User: The target is an ArnR1-like winged helix-turn-helix domain-containing protein from Treponema.

Target sequence: MTIADFVNEIMELFIKSASRPDDVLLVRDIFNKFSISQGSEKHLNFIKAVETLKSQGYISIEKRAAGLECLVLTTKGFESIKKVKRILCRSKIL

Starting minibinder: MNRRSEEERIRRLREILRELLRDYEEELEEAESNEEVLDEYFIARLVVSQLNKYYKDRNNPRFKRMFREASKKIEEKFEEVLERREKQ

The predicted pose of the binder on its target:
């Protein structure tokens, strides 16, 4: 999985869960879903994808108790997902 | 999928991608900031990704080519607009 693949897959996870602002994805669940081993090339590409999404304002990162890391959908991220859904709906796919 | 259904899906996808690219290119030209350019680019790529999954059926080479060509046009227009804005 490339960096671009992870960007798209992370946003799809938010789309599929019908996420709203401040809804979260657990990083460990993403690691399990894509079989990401610590220190792997996938792991590096995932980190870079998260940095891209964060830097563009689509997600933030939250660290919960016991060191659980979460990707948090921002308002901007939610608005982007809504626009994507609107385009797909206009095309009569949804 | 029978031949009629496949041809219909290809025609429909071609129309969708043509409209998407036209709208995307127009939005990029009208963008008022680099942030808007980046956001429109992000949305276009995500839409193409979602369409690709919807039309993902048995690795049909015609669909794969159409998505590859659409992605190439998205990248080319993005690079063109960004380069122009950096020279201003």
């Amino acid at each position: 999985m490339t960096i671009a693949d992870f960007v798209n897959e992370i946003m799809e996870l938010f789309i599929k869960s019908a996420s709203r602002p401040d809804d979260v994805l657990l990083v460990r669940d993403i690691f399990n879903k894509f079989s990401i081993s610590q220190g792997s090339e996938k792991h590096l590409n995932f980190i870079k994808a998260v940095e891209t999404l964060k830097s563009q304002g689509y997600i933030s990162i939250e660290k919960r108790a016991a060191g659980l890391e979460c990707l948090v959908l921002t308002t901007k991220g939610f608005e982007s997902i809504k626009k994507v859904k609107r385009i797909l709906c206009r095309s009569k796919i949804l | 999928m029978n031949r009629r259904s496949e041809e219909e899906r290809i025609r429909r996808l071609r129309e969708i991608l043509r409209e998407l690219l036209r709208d995307y290119e127009e939005e990029l030209e009208e963008a008022e900031s680099n942030e808007e350019v980046l956001d429109e680019y992000f949305i276009a790529r995500l839409v193409v990704s979602q369409l690709n999954k919807y039309y993902k059926d048995r690795n049909n080479p015609r669909f794969k080519r159409m998505f590859r060509e659409a992605s190439k046009k998205i990248e080319e227009k993005f690079e063109e607009v960004l380069e122009r804005r950096e020279k201003q």

Expert: All structures here, and all verdicts on whether binding rises, falls or holds, are computed rather than measured.

User: What does Ile16Leu + Glu35Leu + Ser49Phe do to the binder?

Expert: Predicted affinity is about the same, so the start remains the working design. On the binder's second helix, Phe49 extends from target Asn8 to Glu9 and Glu12, while Leu35 gives up a salt bridge to target Lys76. On the first helix, Leu16 trades target Ser91 for Ile93. Gains and losses may cancel.

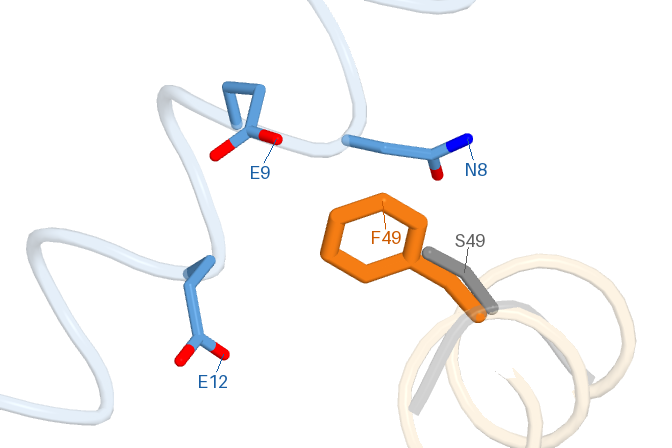
Ser49Phe beside target Asn8, Glu9 and Glu12, with the old side chain gray, the new one orange and target residues blue. Here and below, any dashes link polar atoms that lie close in one sampled model; the text goes by what most predictions agree on, which may be fewer bonds.

User: What about Glu40Ser + Lys53Trp?

Expert: It comes out far behind in the prediction. Ser40 loses the salt bridge to target Lys83, and Trp53 exchanges bridges to target Glu9 and Glu12 for packing against target Lys16. Removing complementary charges at both sites probably explains the drop.

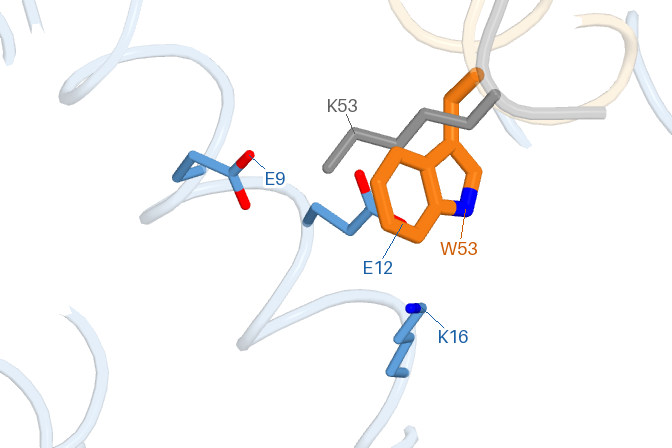
Lys53Trp with target Glu9, Glu12 and Lys16.

User: And Ile16Leu + Tyr54Gln?

Expert: Predicted binding hardly changes. Leu16 rests on target Ser91 as the similarly sized isoleucine did. Gln54 reaches target Ile93, where tyrosine had no stable partner, to no evident benefit.

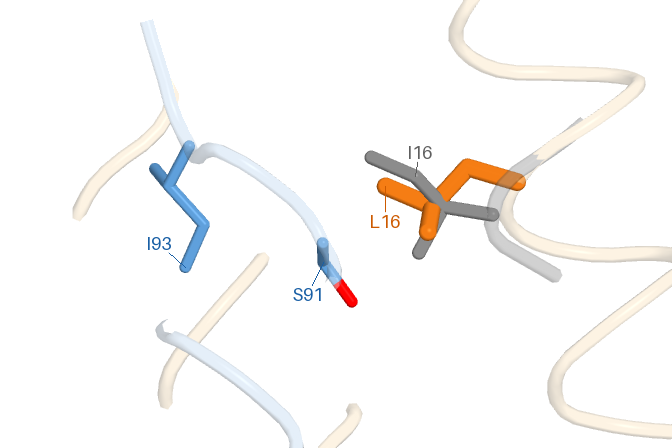
Ile16Leu with target Ser91 and Ile93.

User: How does Glu35Pro + Phe42Tyr + Tyr55Leu fare?

Expert: The modelled interaction gets much weaker, with no reliable placement of the binder. Phe42 sat against target Val7, Met11, Leu53 and Tyr58, a greasy patch that may reject a hydroxyl. Proline removes the bridge to target Lys76 and could distort the helix. Tyr55, in a loop, had no lasting contact.

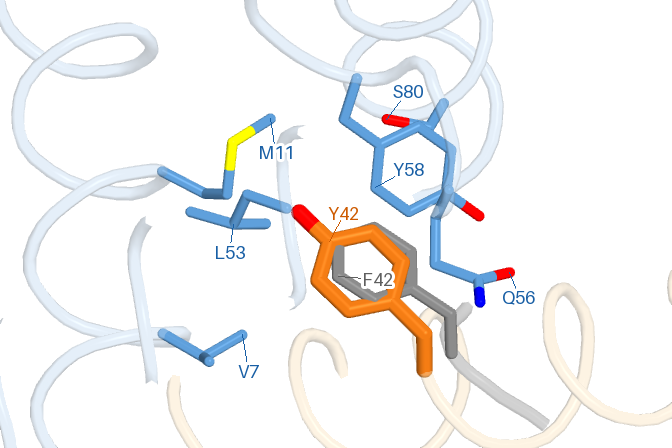
Phe42Tyr with target Val7, Met11, Leu53 and Tyr58.

User: What happens with Asp39Glu + Glu40Leu + Leu46Ile?

Expert: Predicted affinity decreases sharply. Glu39 leaves target Tyr58 and Lys76 for Lys83, which Leu40 no longer pairs with. Ile46 still touches target Met11 and Val84, but binder Phe42 loses most of its packing, suggesting a disturbed hydrophobic center.

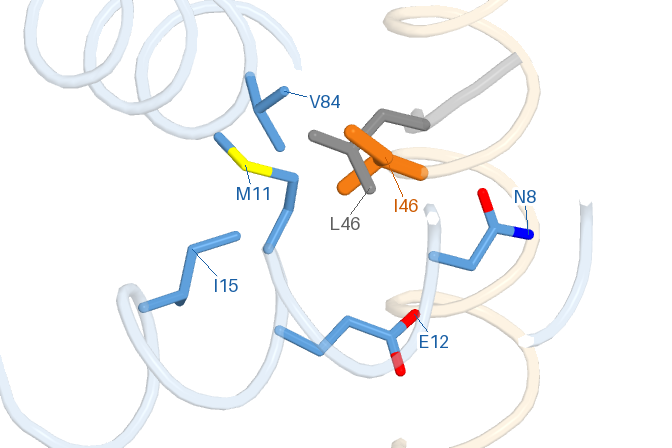
Leu46Ile with target Met11 and Val84.

User: And Asp23Ile + Leu46Tyr + Lys53Ile?

Expert: This variant is predicted to diminish binding greatly, and its docking is uncertain. The isoleucines cannot replace salt bridges to target Arg90, Glu9 and Glu12, and tyrosine may be too bulky for leucine's place against target Met11 and Val84.

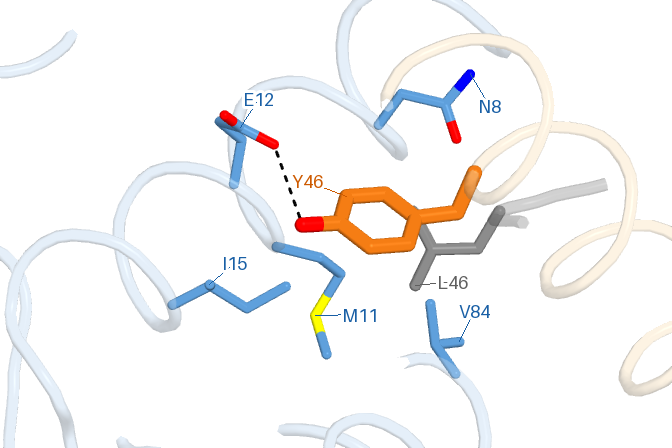
Leu46Tyr with target Met11 and Val84.

User: What does Asp39Glu + Gln50Trp give?

Expert: It comes out level in the prediction. Glu39 keeps the bridge to target Lys76 but loses the hydrogen bond to Tyr58. Trp50 retains glutamine's contacts with target Glu12, Ile15 and Leu88 and adds Lys16 and Leu94, so a large ring appears to fit.

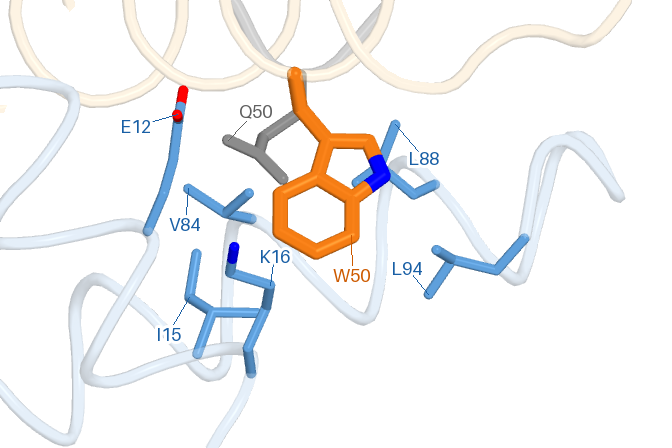
Gln50Trp with target Glu12, Ile15, Lys16, Leu88 and Leu94.

User: What about Ile43Val + Arg45Trp + Gln50Tyr?

Expert: Predicted affinity increases, and this becomes the working design. Arg45 only grazed target Ala4 and Asn8, whereas Trp45 lies against both and Val7. Tyr50 keeps target Glu12 and Leu88 but drops Ile15, and Val43 sits against target Ser80 and Lys83. Tryptophan's broad face plausibly helps, though no edit is tested alone.

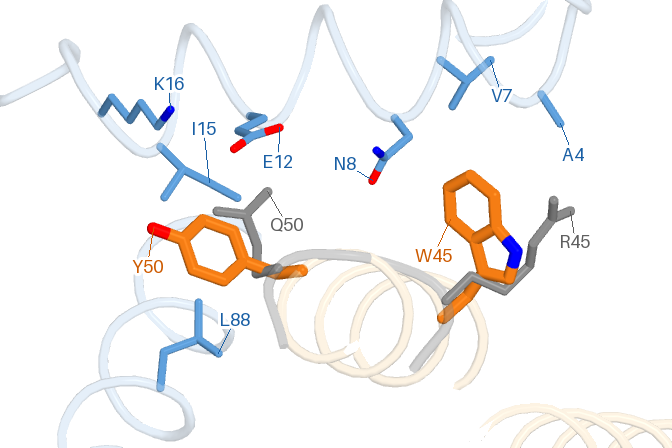
Gln50Tyr and Arg45Trp with target Ala4, Val7, Asn8, Glu12 and Leu88.

User: From there, how does Val43Ser + Leu51Ile + Lys53Leu do?

Expert: It falls far behind in the prediction, without a dependable bound structure. Serine offers target Ser80 and Lys83 less packing surface, isoleucine reshapes the side chain that met target Leu88, and Leu53 has no charge for target Glu9 and Glu12. Any of these could contribute.

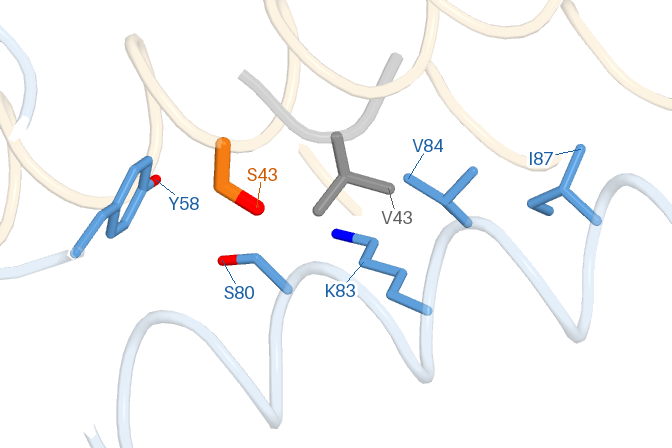
Val43Ser with target Ser80, Lys83 and Val84.

User: And Leu20Ala + Glu40Phe?

Expert: Predicted affinity is much lower. The short Ala20 touches target Ser91 instead of Ile87, Phe40 forfeits the bridge to target Lys83, and binder Asp39 loses its bridge to target Lys76. New first-helix packing on target Ile93 apparently cannot compensate.

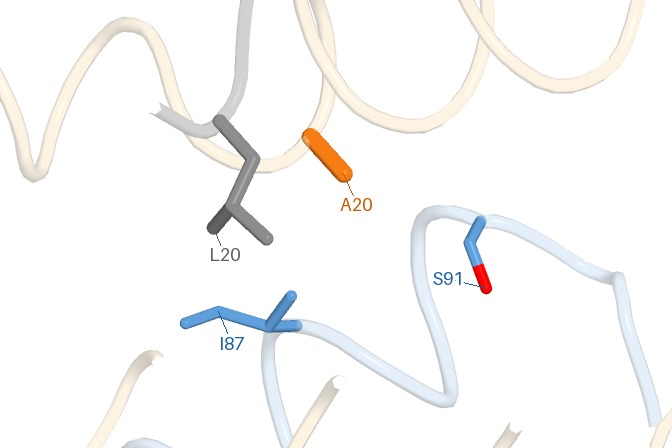
Leu20Ala with target Ile87 and Ser91, the old binder laid onto the new pose.

User: What comes of Asp39Ile + Lys53Tyr?

Expert: Modelled binding weakens greatly, and no trustworthy arrangement emerges. Asp39 engaged target Tyr58 and Lys76, while Lys53 paired with target Glu9 and Glu12. Neutral replacements cannot form those salt bridges, a likely cause.

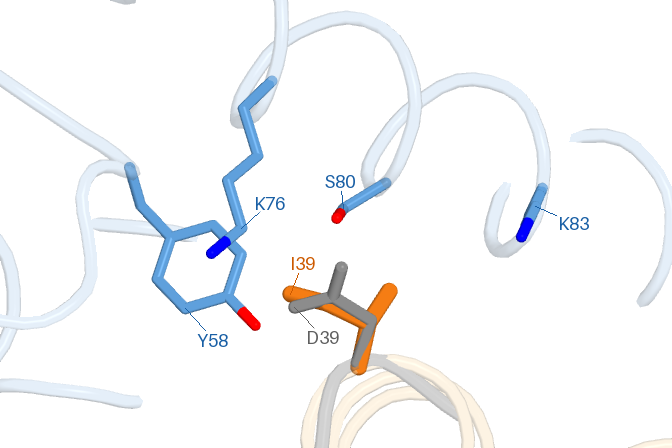
Asp39Ile with target Tyr58 and Lys76, the variant laid onto the earlier design's pose.

User: How about Asp23Glu + Tyr54His?

Expert: The prediction is essentially unchanged. Glu23 preserves the bridge to target Arg90, and His54 adds a hydrogen bond to target Glu12. Binder Glu19 and Leu20 lose target Arg90 and Ile87 respectively, perhaps offsetting that gain.

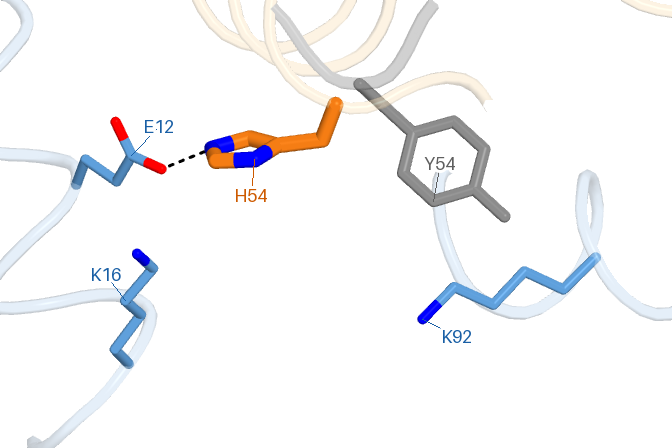
Tyr54His with target Glu12 and Lys16.

User: And Arg12Phe + Lys53Arg?

Expert: Predicted affinity drops steeply. Arg53 keeps both bridges, to target Glu9 and Glu12, and Phe12 gains a contact with target Ser91. Binder Phe42 slips off target Met11 and Val43 off target Ser80, but the contacts do not readily explain so large a loss.

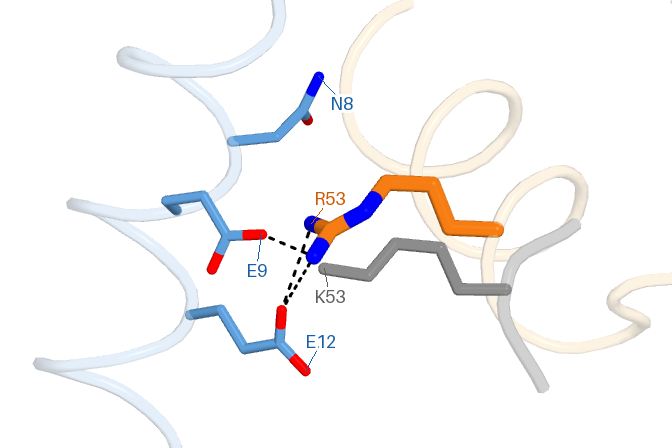
Lys53Arg with target Asn8, Glu9 and Glu12.

User: What does Phe42Leu + Ser49Asn + Glu86Ala do?

Expert: Predicted binding holds roughly steady. Leu42 keeps only target Tyr58 from phenylalanine's patch, while Asn49 hydrogen-bonds to target Asn8, which serine just brushed. That bond and new contacts from binder Tyr50 and Tyr54 may compensate. Position 86, on the binder's third helix, makes no stable contact either way.

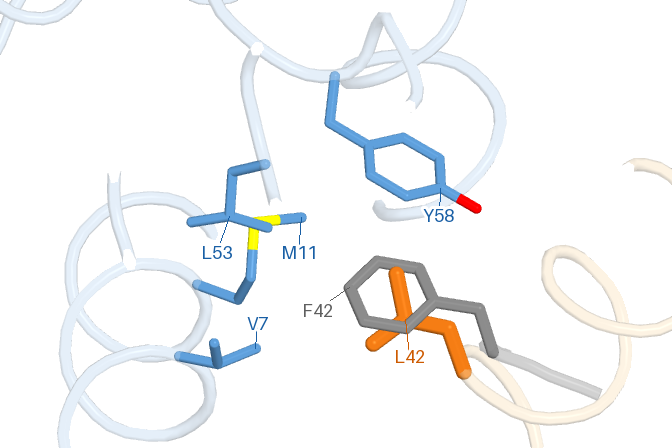
Phe42Leu with target Val7, Met11, Leu53 and Tyr58.

User: What about Glu40Asp + Leu46Arg + Leu51Met?

Expert: The modelled interaction gets far weaker, and the binder shifts. The shorter Asp40 misses target Lys83, and Met51 loses target Leu88. Arg46 abandons target Met11 and pairs with Glu12, suggesting that a charge sits poorly in leucine's nonpolar spot.

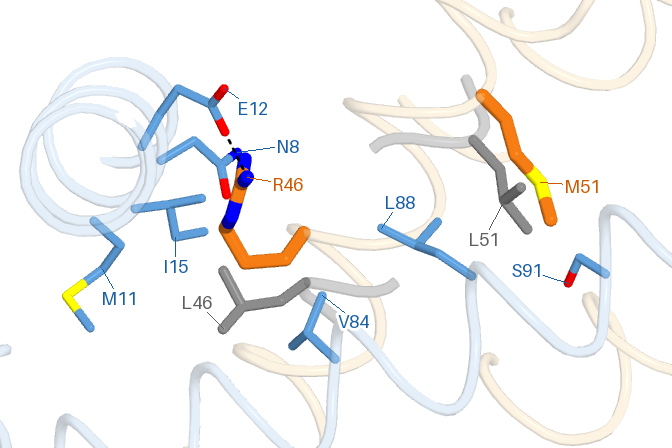
Leu46Arg and Leu51Met with target Met11, Glu12, Val84 and Leu88.

User: And Glu29Arg + Ser49Asn + Tyr54His?

Expert: It comes out about even in the prediction. Asn49 and His54 hydrogen-bond to target Asn8 and Glu12, while position 29 still has no steady partner. Binder Asp39 moves to target Ser80 and Lys83, and bridges to target Lys76 and Arg90 disappear, so polar contacts seem merely redistributed.

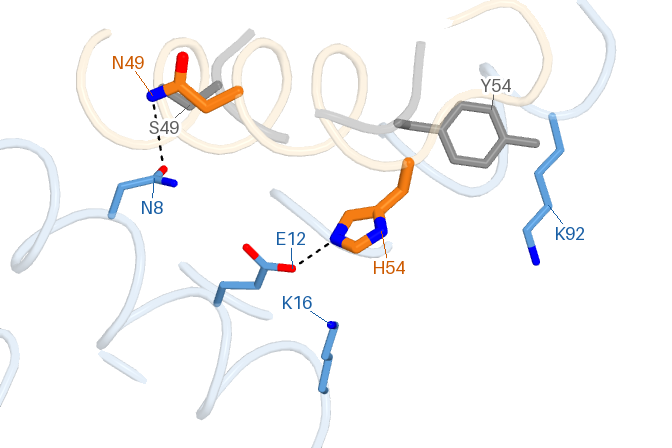
Tyr54His and Ser49Asn with target Asn8 and Glu12.

User: How does Leu38Glu + Ser49Asp + Tyr54Leu compare?

Expert: Predicted affinity stays similar. Glu38, like the leucine, only skims target Tyr58. Asp49 hydrogen-bonds to target Asn8 and Leu54 meets target Ile93. These binder positions seem to accept varied chemistry.

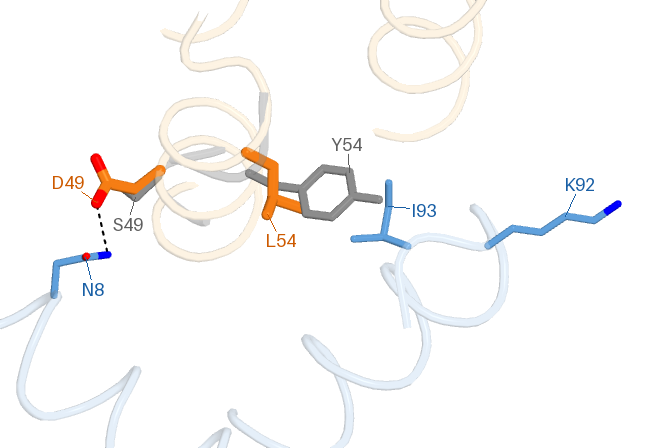
Ser49Asp and Tyr54Leu with target Asn8 and Ile93.

User: What happens with Ile16Lys + Asp23Glu?

Expert: The pair is predicted to boost binding and becomes the working design. Where isoleucine touched target Ser91, the longer lysine packs along target Lys92 and Ile93 and hydrogen-bonds to the Lys92 backbone. Glu23 maintains the bridge to target Arg90. Asp23Glu brought no gain alongside Tyr54His, so lysine is the likelier contributor.

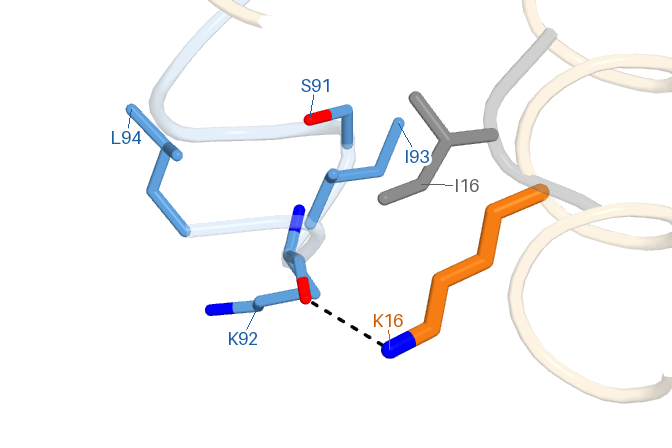
Ile16Lys with target Ser91, Lys92 and Ile93.

User: And Lys16Gly + Glu23Ala + Phe42Gly?

Expert: Predicted affinity is far lower. Gly16 loses the bond to target Lys92, Ala23 the bridge to target Arg90, and Gly42 nearly all packing on the patch around target Met11. Glycines may also loosen both helices.

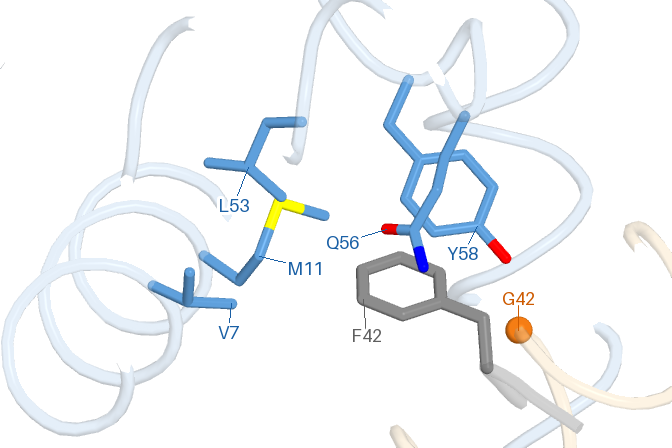
Phe42Gly with target Val7, Met11, Leu53 and Tyr58.

User: Which design is best overall?

Expert: The one carrying Ile16Lys + Asp23Glu + Ile43Val + Arg45Trp + Gln50Tyr. It comes out far ahead of the start in the prediction, with a confidently modelled interface.

Final sequence: MNRRSEEERIRRLREKLRELLREYEEELEEAESNEEVLDEYFVAWLVVSYLNKYYKDRNNPRFKRMFREASKKIEEKFEEVLERREKQ

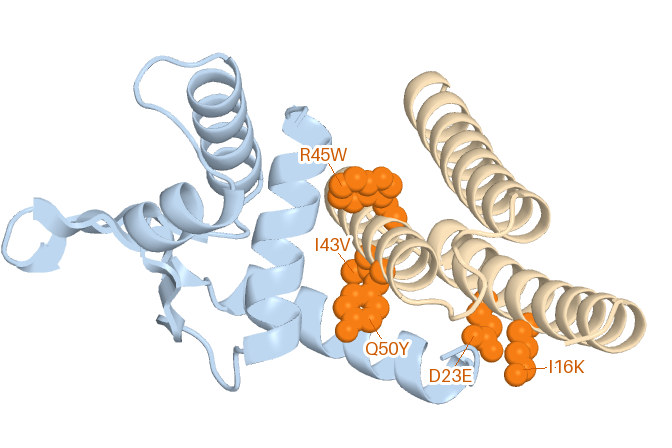
The final complex, with the target pale blue, the binder pale orange and side chains that differ from the start as orange spheres.

User: What does this target want from a binder?

Expert: The predictions favor a nonpolar center on the binder's second helix: Phe42 against target Val7, Met11, Leu53 and Tyr58, Leu46 against Met11 and Val84, and Val43, Val47 and Leu51 along the target helix from Ser80 to Leu88. Aromatic Trp45 and Tyr50 flank it.

Around that center they favor matched charges: acids at binder positions 23, 39 and 40 for target Arg90, Lys76 and Lys83, and Lys53 for target Glu9 and Glu12. On the first helix, Leu20 covers target Ile87 and Lys16 reaches the backbone of target Lys92. Binder positions 49 and 54 are permissive.

Since edits always come in groups, individual blame is uncertain. Still, every variant replacing binder Glu40, Leu46 or Lys53, even conservatively, falls far behind in the prediction. The predictions favor keeping those three, and avoiding a neutral residue at 39 or tyrosine or glycine at 42, where leucine is tolerated.